# Minibinder swaps against glucose-inhibited division protein B

An arginine stands out among the leucines, valines and aromatic rings of this site on glucose-inhibited division protein B from Actinomycetota. Its charged tip can pair with polar groups, while its long stem offers a surface to pack against. The structures and binding outcomes here are all computed predictions, with no affinity measurements behind them.

Target sequence, possibly a single domain: MPGGEFVDCGAGAGLVGVLLALELPASRWTLVDASERRCDMAARAVVAAGLTARVVVEHSPIEGVASRSDAREAFDGMVARLFGPASELAECGLPLLRTGGSLVVSVSAETRRQWEGMPLRARTGCELSGQWSTQHGSFISITRVRGAPAGLPRRRAARRRVPLMQEESQQL

Starting binder, 80 residues: MKKISEEYIKAISELAEELLKTMPGPNPESVKNFKKAAKEYLDLFEDDDDYDFDDDEDLNQIRSAFAIVMAVLNQIYRRR

That arginine is the target's R81. In the starting model, binder helix 3 ran past it and covered target V16, L19, L20, V104 and F139. Helix 2 and the following loop reached toward target R37, M41, R44 and A45. Each design was made from, and compared with, the best design so far, and every swap refers to the binder.

## Y51W + S64E + I68W + V69M

This design was inferior to the start by the score. Binder Y51 had rested on target M41, and S64 on target R81. In helix 3, I68 and V69 had covered a hydrophobic patch including target V16, L20, V104 and F139. No reliable binding mode emerged for the variant. Crowding by tryptophan is plausible, but the four swaps cannot be judged separately.

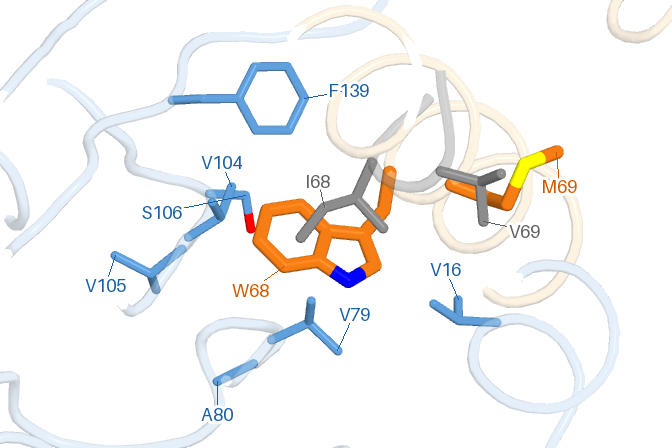
I68W and V69M near target V16, V104 and F139, with old side chains gray, new ones orange and target residues blue. Here and below, any dashes link polar atoms that lie close in one sampled model; a bond that most other predictions lack is treated as absent in the text.

## L15M + V69A + L73F

These swaps were predicted to destabilize the complex. Binder L15, in helix 1, had touched target H136, while V69 and L73 met the target helix carrying L19, L20 and L24. Alanine removes packing surface and phenylalanine adds a rigid ring, so either might have spoiled the fit. The variant's placement was too uncertain to tell.

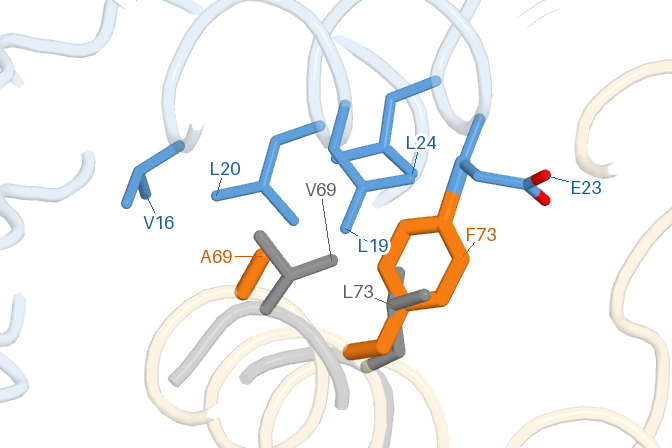
L73F and V69A beside target V16, L19, L20, E23 and L24.

## A65E + R80Q

By the score, this pair was inferior to the start. Binder A65 had sat against target L15 and R81, whereas R80, at the binder's end, had no lasting contact. A glutamate near an arginine looks attractive, but it also brings charge close to a leucine. The model gave no dependable arrangement, leaving the cause open.

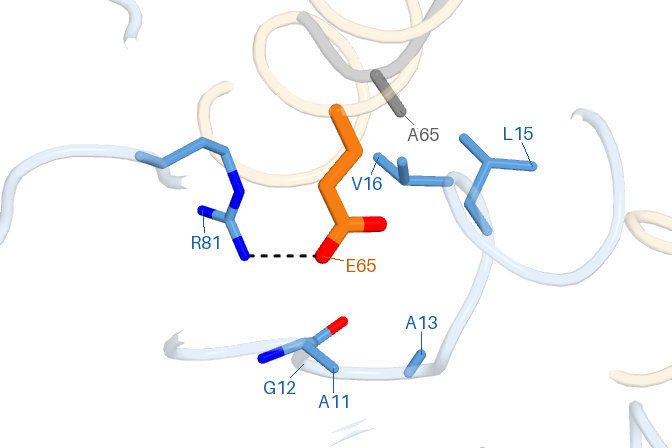
A65E among target A13, L15, V16 and R81.

## D47E + D48Y

This pair was predicted to stabilize the complex greatly, and it became the best design so far. Binder D48 had formed a salt bridge with target R44. Now E47, at the end of helix 2, supplied that bridge, where the shorter D47 had made no steady contact. In the loop, Y48 lay against target R37 and M41 and hydrogen-bonded to target D40, R44 and the R37 backbone.

The likely benefit was keeping the charge pair while adding a ring that could cover the stems of long side chains. Neither swap was tested alone.

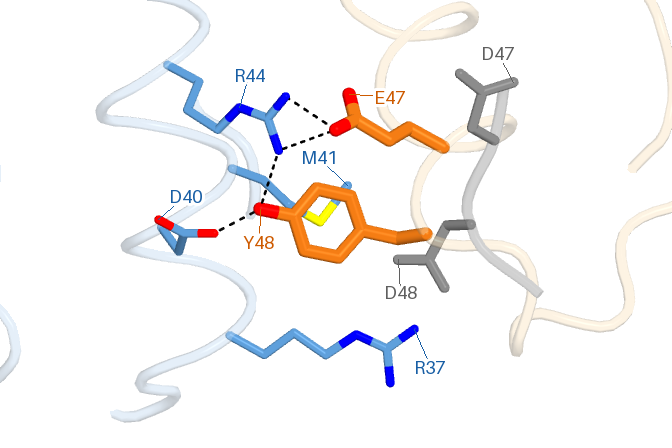
D48Y and D47E with target R37, D40, M41 and R44, the old binder overlaid on the new pose.

## L19M + A37V + E40D

The resulting design was superior by the score, so all three swaps were carried forward. Binder M19 kept the leucine's contact with target H136. In helix 2, V37 reached target V18 as well as the L19 that alanine had touched. The shorter D40 only grazed target A48, whose backbone gained a hydrogen bond from binder K36. Fuller hydrophobic packing by valine is a reasonable, though unisolated, explanation.

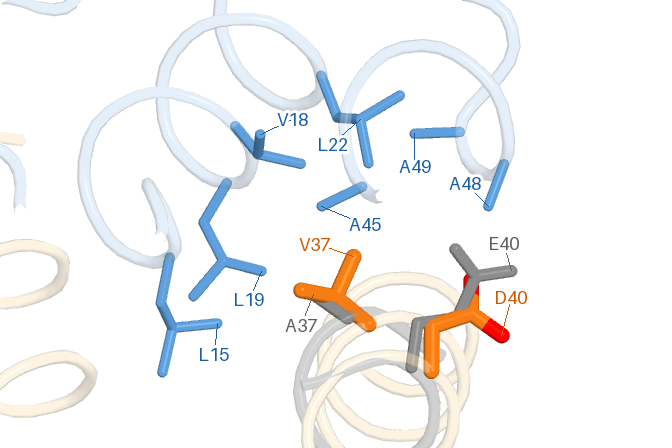
A37V and E40D facing target V18, L19, L22 and A48.

## D50G + R79K

The score was essentially unchanged, and the swaps were not kept. Glycine gave up the salt bridge between binder D50 and target R37, while neither arginine nor lysine at binder position 79 engaged the target. Binder Y77 picked up a contact with target L24. The bridge may have been worth little, as is common for charge pairs exposed to water.

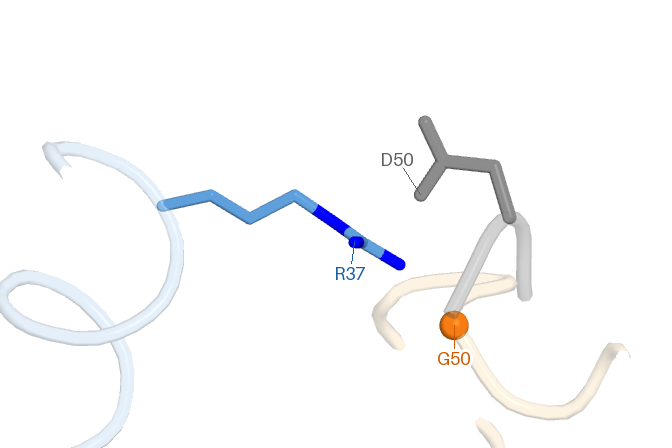
D50G next to target R37.

## Y48W + I62L + V69E + A71F

A large destabilization was predicted for this set. Binder Y48 had hydrogen-bonded to target D40, I62 had touched target L15, and A71 had fitted against target W132 and F139. The variant could not be placed with confidence. V69E is a natural suspect because it put a charge where valine had met target V16, L19 and L20, though a ring at position 71 could also have clashed.

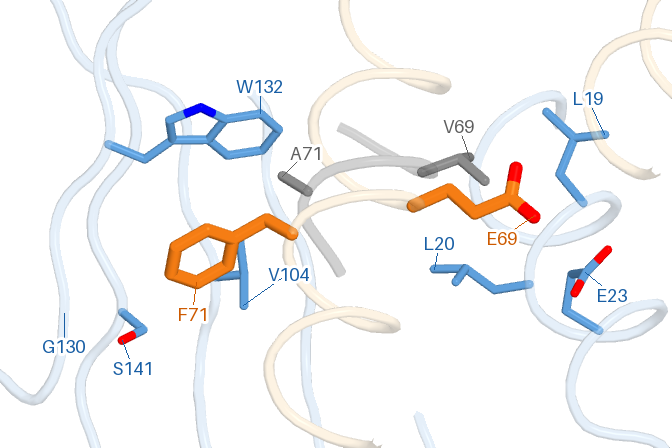
A71F and V69E with target L19, L20, E23, V104 and W132.

## I68K + A71M

This design was far inferior by the score and had no trustworthy pose. Binder I68 had occupied the largely nonpolar patch around target V16, V104 and F139. Lysine there would pay to bury its charge, close to the equally positive target R81. Methionine also needs more room than A71 did beside target W132, so both swaps may have contributed.

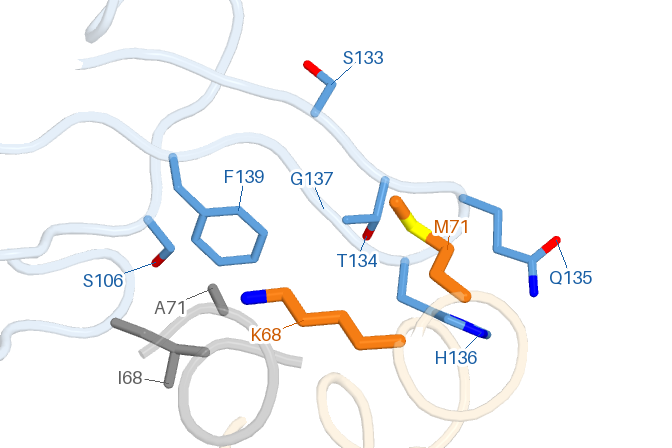
I68K and A71M near target S106, T134, H136 and F139, the variant overlaid on the earlier design's pose.

## F34A + Y48H

Together, these swaps were predicted to destabilize the complex. In helix 2, binder F34 had covered target L19 and E23, but alanine only brushed L19. H48 still met target M41, yet lost the tyrosine's packing on target R37 and its hydrogen bond to target D40. Binder N27 and S64 lost hydrogen bonds too. Both smaller side chains seem to have left useful surface uncovered.

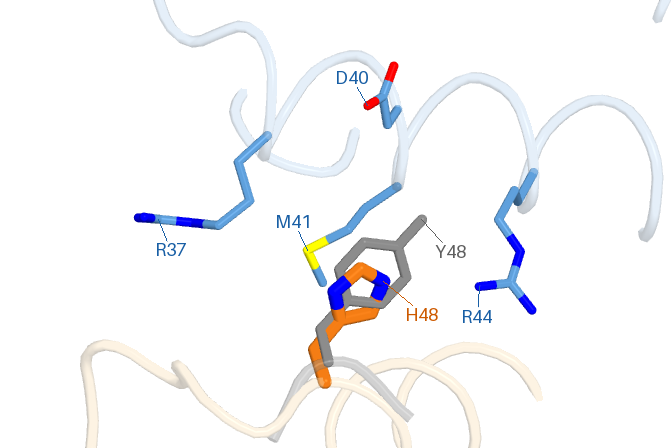
Y48H beside target R37, D40, M41 and R44.

## Q61Y + L73H

The score rated this design inferior to the best so far. Binder Q61, in helix 3, had hydrogen-bonded to target R81, and tyrosine replaced that bonding with packing on target L15 and R81. H73 scarcely reached target E23 and lost the leucine's contacts with target L20 and L24. A polar ring was probably a poor match for those leucines, although the lost hydrogen bonding may also have mattered.

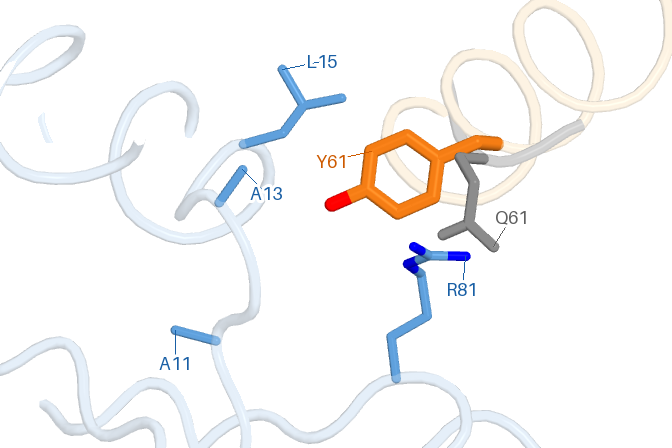
Q61Y near target A11, A13, L15 and R81.

## M23L + Y41V

Stabilization was predicted here, making this the best design so far. Binder M23, in a loop, had hardly touched target E23, and leucine made no regular contact. In helix 2, V41 kept the tyrosine's contact with target L15, while binder F45 took over target A13. Binder Y48 gained contacts with target D40 and the R37 backbone. The smaller valine may have let this part of the binder settle more closely.

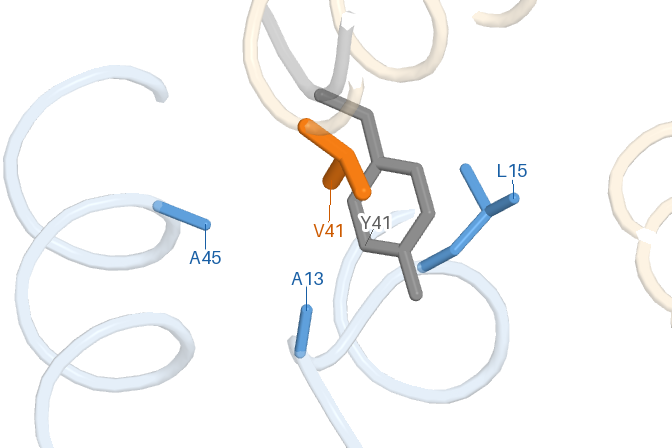
Y41V with target A13, L15 and A45.

## V37Y + R80V

This pair proved far inferior by the score. Binder V37 had nestled against target L15, V18 and L19, whereas tyrosine met target L19 and L22. The hydrogen bond from binder K36 to the target A48 backbone disappeared, as did the packing of binder Y48 on target D40. Since binder position 80 stayed out of contact, the likelier cause was a ring too large for the valine's niche.

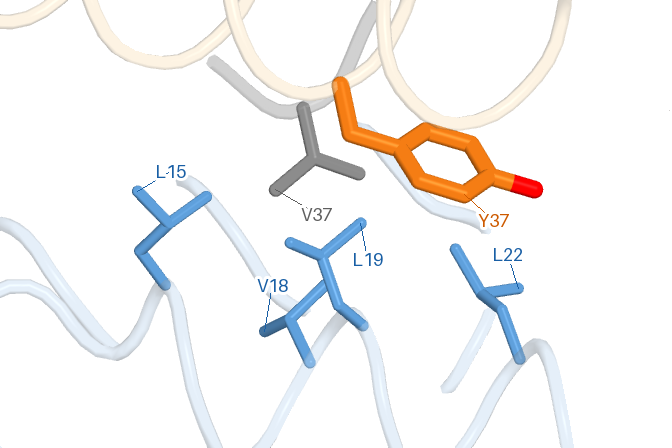
V37Y against target L15, V18, L19 and L22.

## E18L + M19V + D40N + V72L

The four swaps were predicted to destabilize the complex severely. In helix 1, binder E18 had hydrogen-bonded to target Q135 and M19 had touched target H136. Binder D40 had been marginal, while V72, in helix 3, had fitted against target L20 and V104. No convincing complex was modelled, so the loss could not be traced to one position.

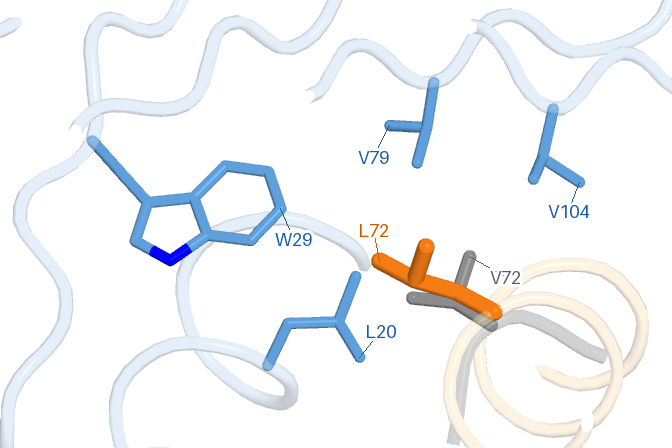
V72L amid target L20, W29, V79 and V104.

## M19A + V72L

By the score this design was far inferior, and its pose was unresolved. Alanine lacks the reach with which binder M19 had met target H136. V72L was shared with the previous design, suggesting that leucine overfilled the space by target L20 and V104. However, both designs also shortened binder residue 19, an equally possible cause.

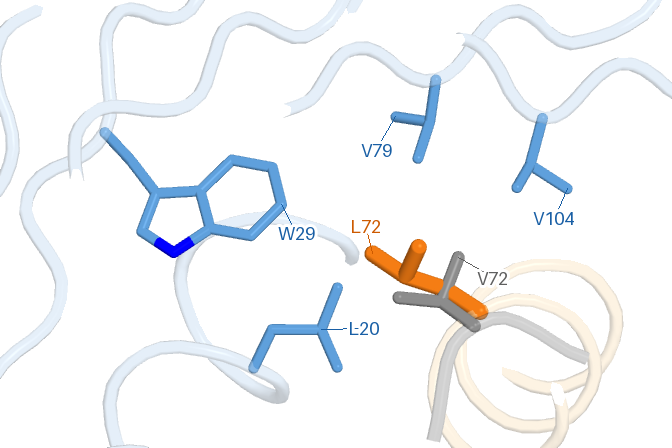
V72L surrounded by target L20, W29, V79 and V104.

## L44T + E47K + D50E + R63L

The prediction was a strong destabilization, and the binder shifted on the target. Binder L44, in helix 2, had lain on target M41, R44 and A45, but T44 ended up by target L15 and L19. K47 lost the salt bridge to target R44, and E50 lost the one to target R37. Binder L63 still touched target H136. Charge repulsion at position 47 and a smaller side chain at 44 may together have dislodged the helix.

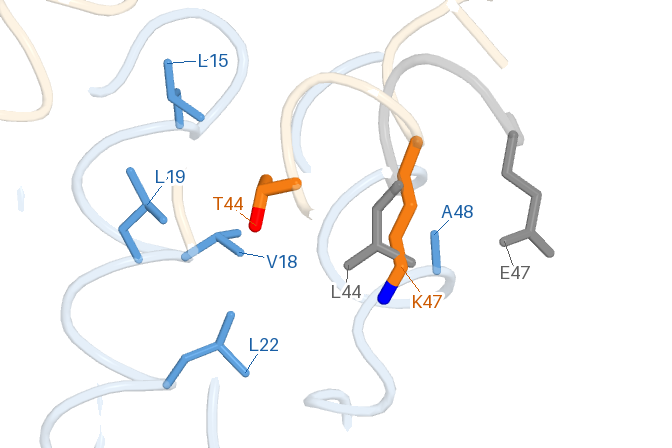
L44T and E47K with target L15, L19, L22 and A48, the old binder overlaid on the new pose.

## D40G + A67V

This design came out inferior by the score. Binder V67, in helix 3, added target F139 to the alanine's contact with target H136, but binder R63 lost H136 and I68 lost target V104. G40 made no steady contact, and the hydrogen bond from binder K36 vanished. Valine may have propped helix 3 away, while glycine may have loosened helix 2.

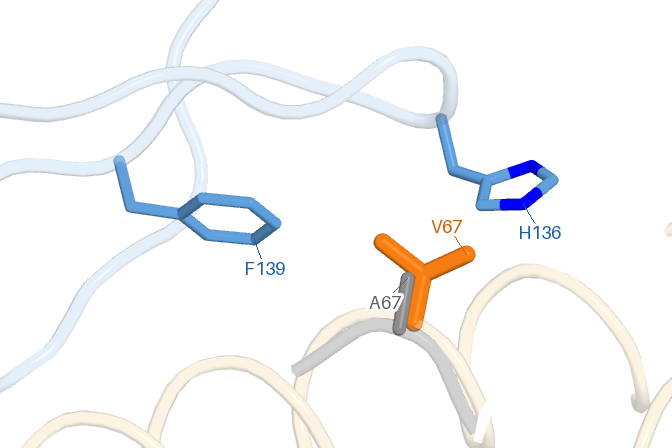
A67V beside target H136 and F139.

## A65E + I68L + V72T + R80Q

This combination was predicted to stabilize the complex and became the best design so far. Binder E65 packed on target V16 and R81, without a modelled salt bridge. L68 retained target V16, R81, V104 and F139, but gave up V79 and V105. T72, similar in shape to valine, kept target L20 and traded V104 for V79. Q80 just skimmed target P2. Elsewhere, binder M19 moved from target H136 to E23.

A65E + R80Q had been inferior on the starting binder. The swaps at 68 and 72, or those kept in between, may have made room for the glutamate, but the contacts do not settle this.

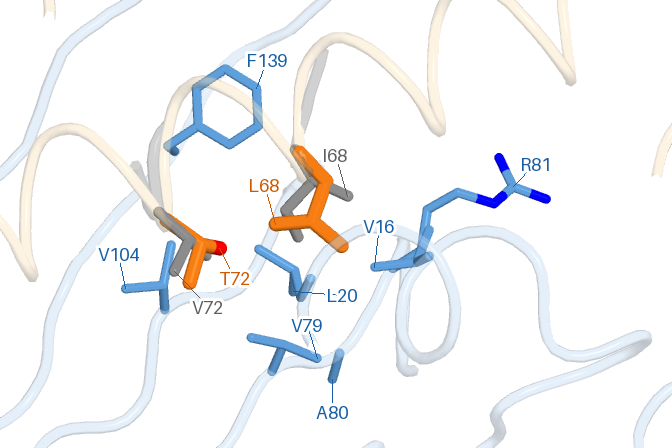
I68L and V72T with target V16, L20, V79, R81, V104 and F139.

## M19F + E29Q

These two swaps were predicted to destabilize the complex. Binder F19 touched target H136, where methionine had been packing on target E23. Binder P26 lost target E23 and F34 lost target L22, although S30, V37 and L44 gained contacts. Binder position 29 stayed clear of the target either way. The rigid ring may have rearranged the neighbouring packing, but the mixed changes offer no clear explanation.

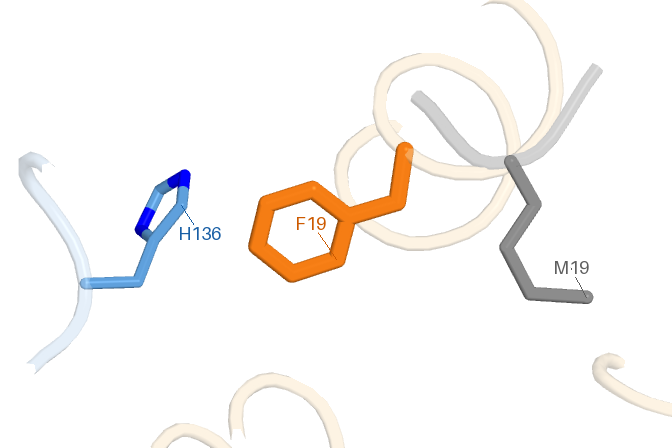
M19F near target H136, the old binder overlaid on the new pose.

## What this target wants from a binder

The best design overall combined D47E + D48Y, L19M + A37V + E40D, M23L + Y41V and A65E + I68L + V72T + R80Q. It was far superior to the start by the score, with a confidently predicted interface.

Final binder: MKKISEEYIKAISELAEEMLKTLPGPNPESVKNFKKVAKDVLDLFEEYDDYDFDDDEDLNQIRSEFALVMATLNQIYRRQ

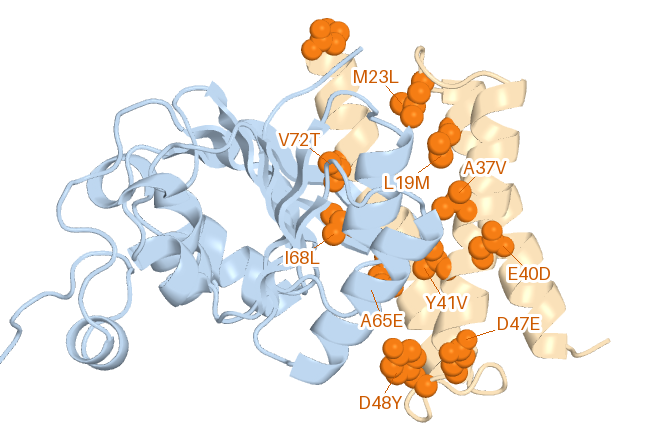
The whole final complex, with the target pale blue, the binder pale orange and side chains that differ from the start as orange spheres.

The predictions favor a closely fitted, mostly hydrophobic face on binder helix 3. Medium aliphatic side chains at 68, 69 and 73 covered target V16, L19, L20, L24 and V104. Alanines at 67 and 71 suited the target's aromatic H136, W132 and F139, and valine or threonine fitted at 72. Polar binder residues at 61, 64 and 65 bordered target R81.

On binder helix 2, they favor phenylalanine at 34, compact valines at 37 and 41, and leucine at 44. Beyond these, glutamate at 47 paired with target R44, and tyrosine at 48 combined packing on target M41 with hydrogen bonding. The salt bridge from binder D50 appeared dispensable.

Because every design carried several swaps, the warnings are inferences. The predictions argue against charges at binder positions 68 and 69, a positive charge at 47, extra bulk at 37, 67, 71 or 72, and smaller or more polar replacements for F34, L44 and L73.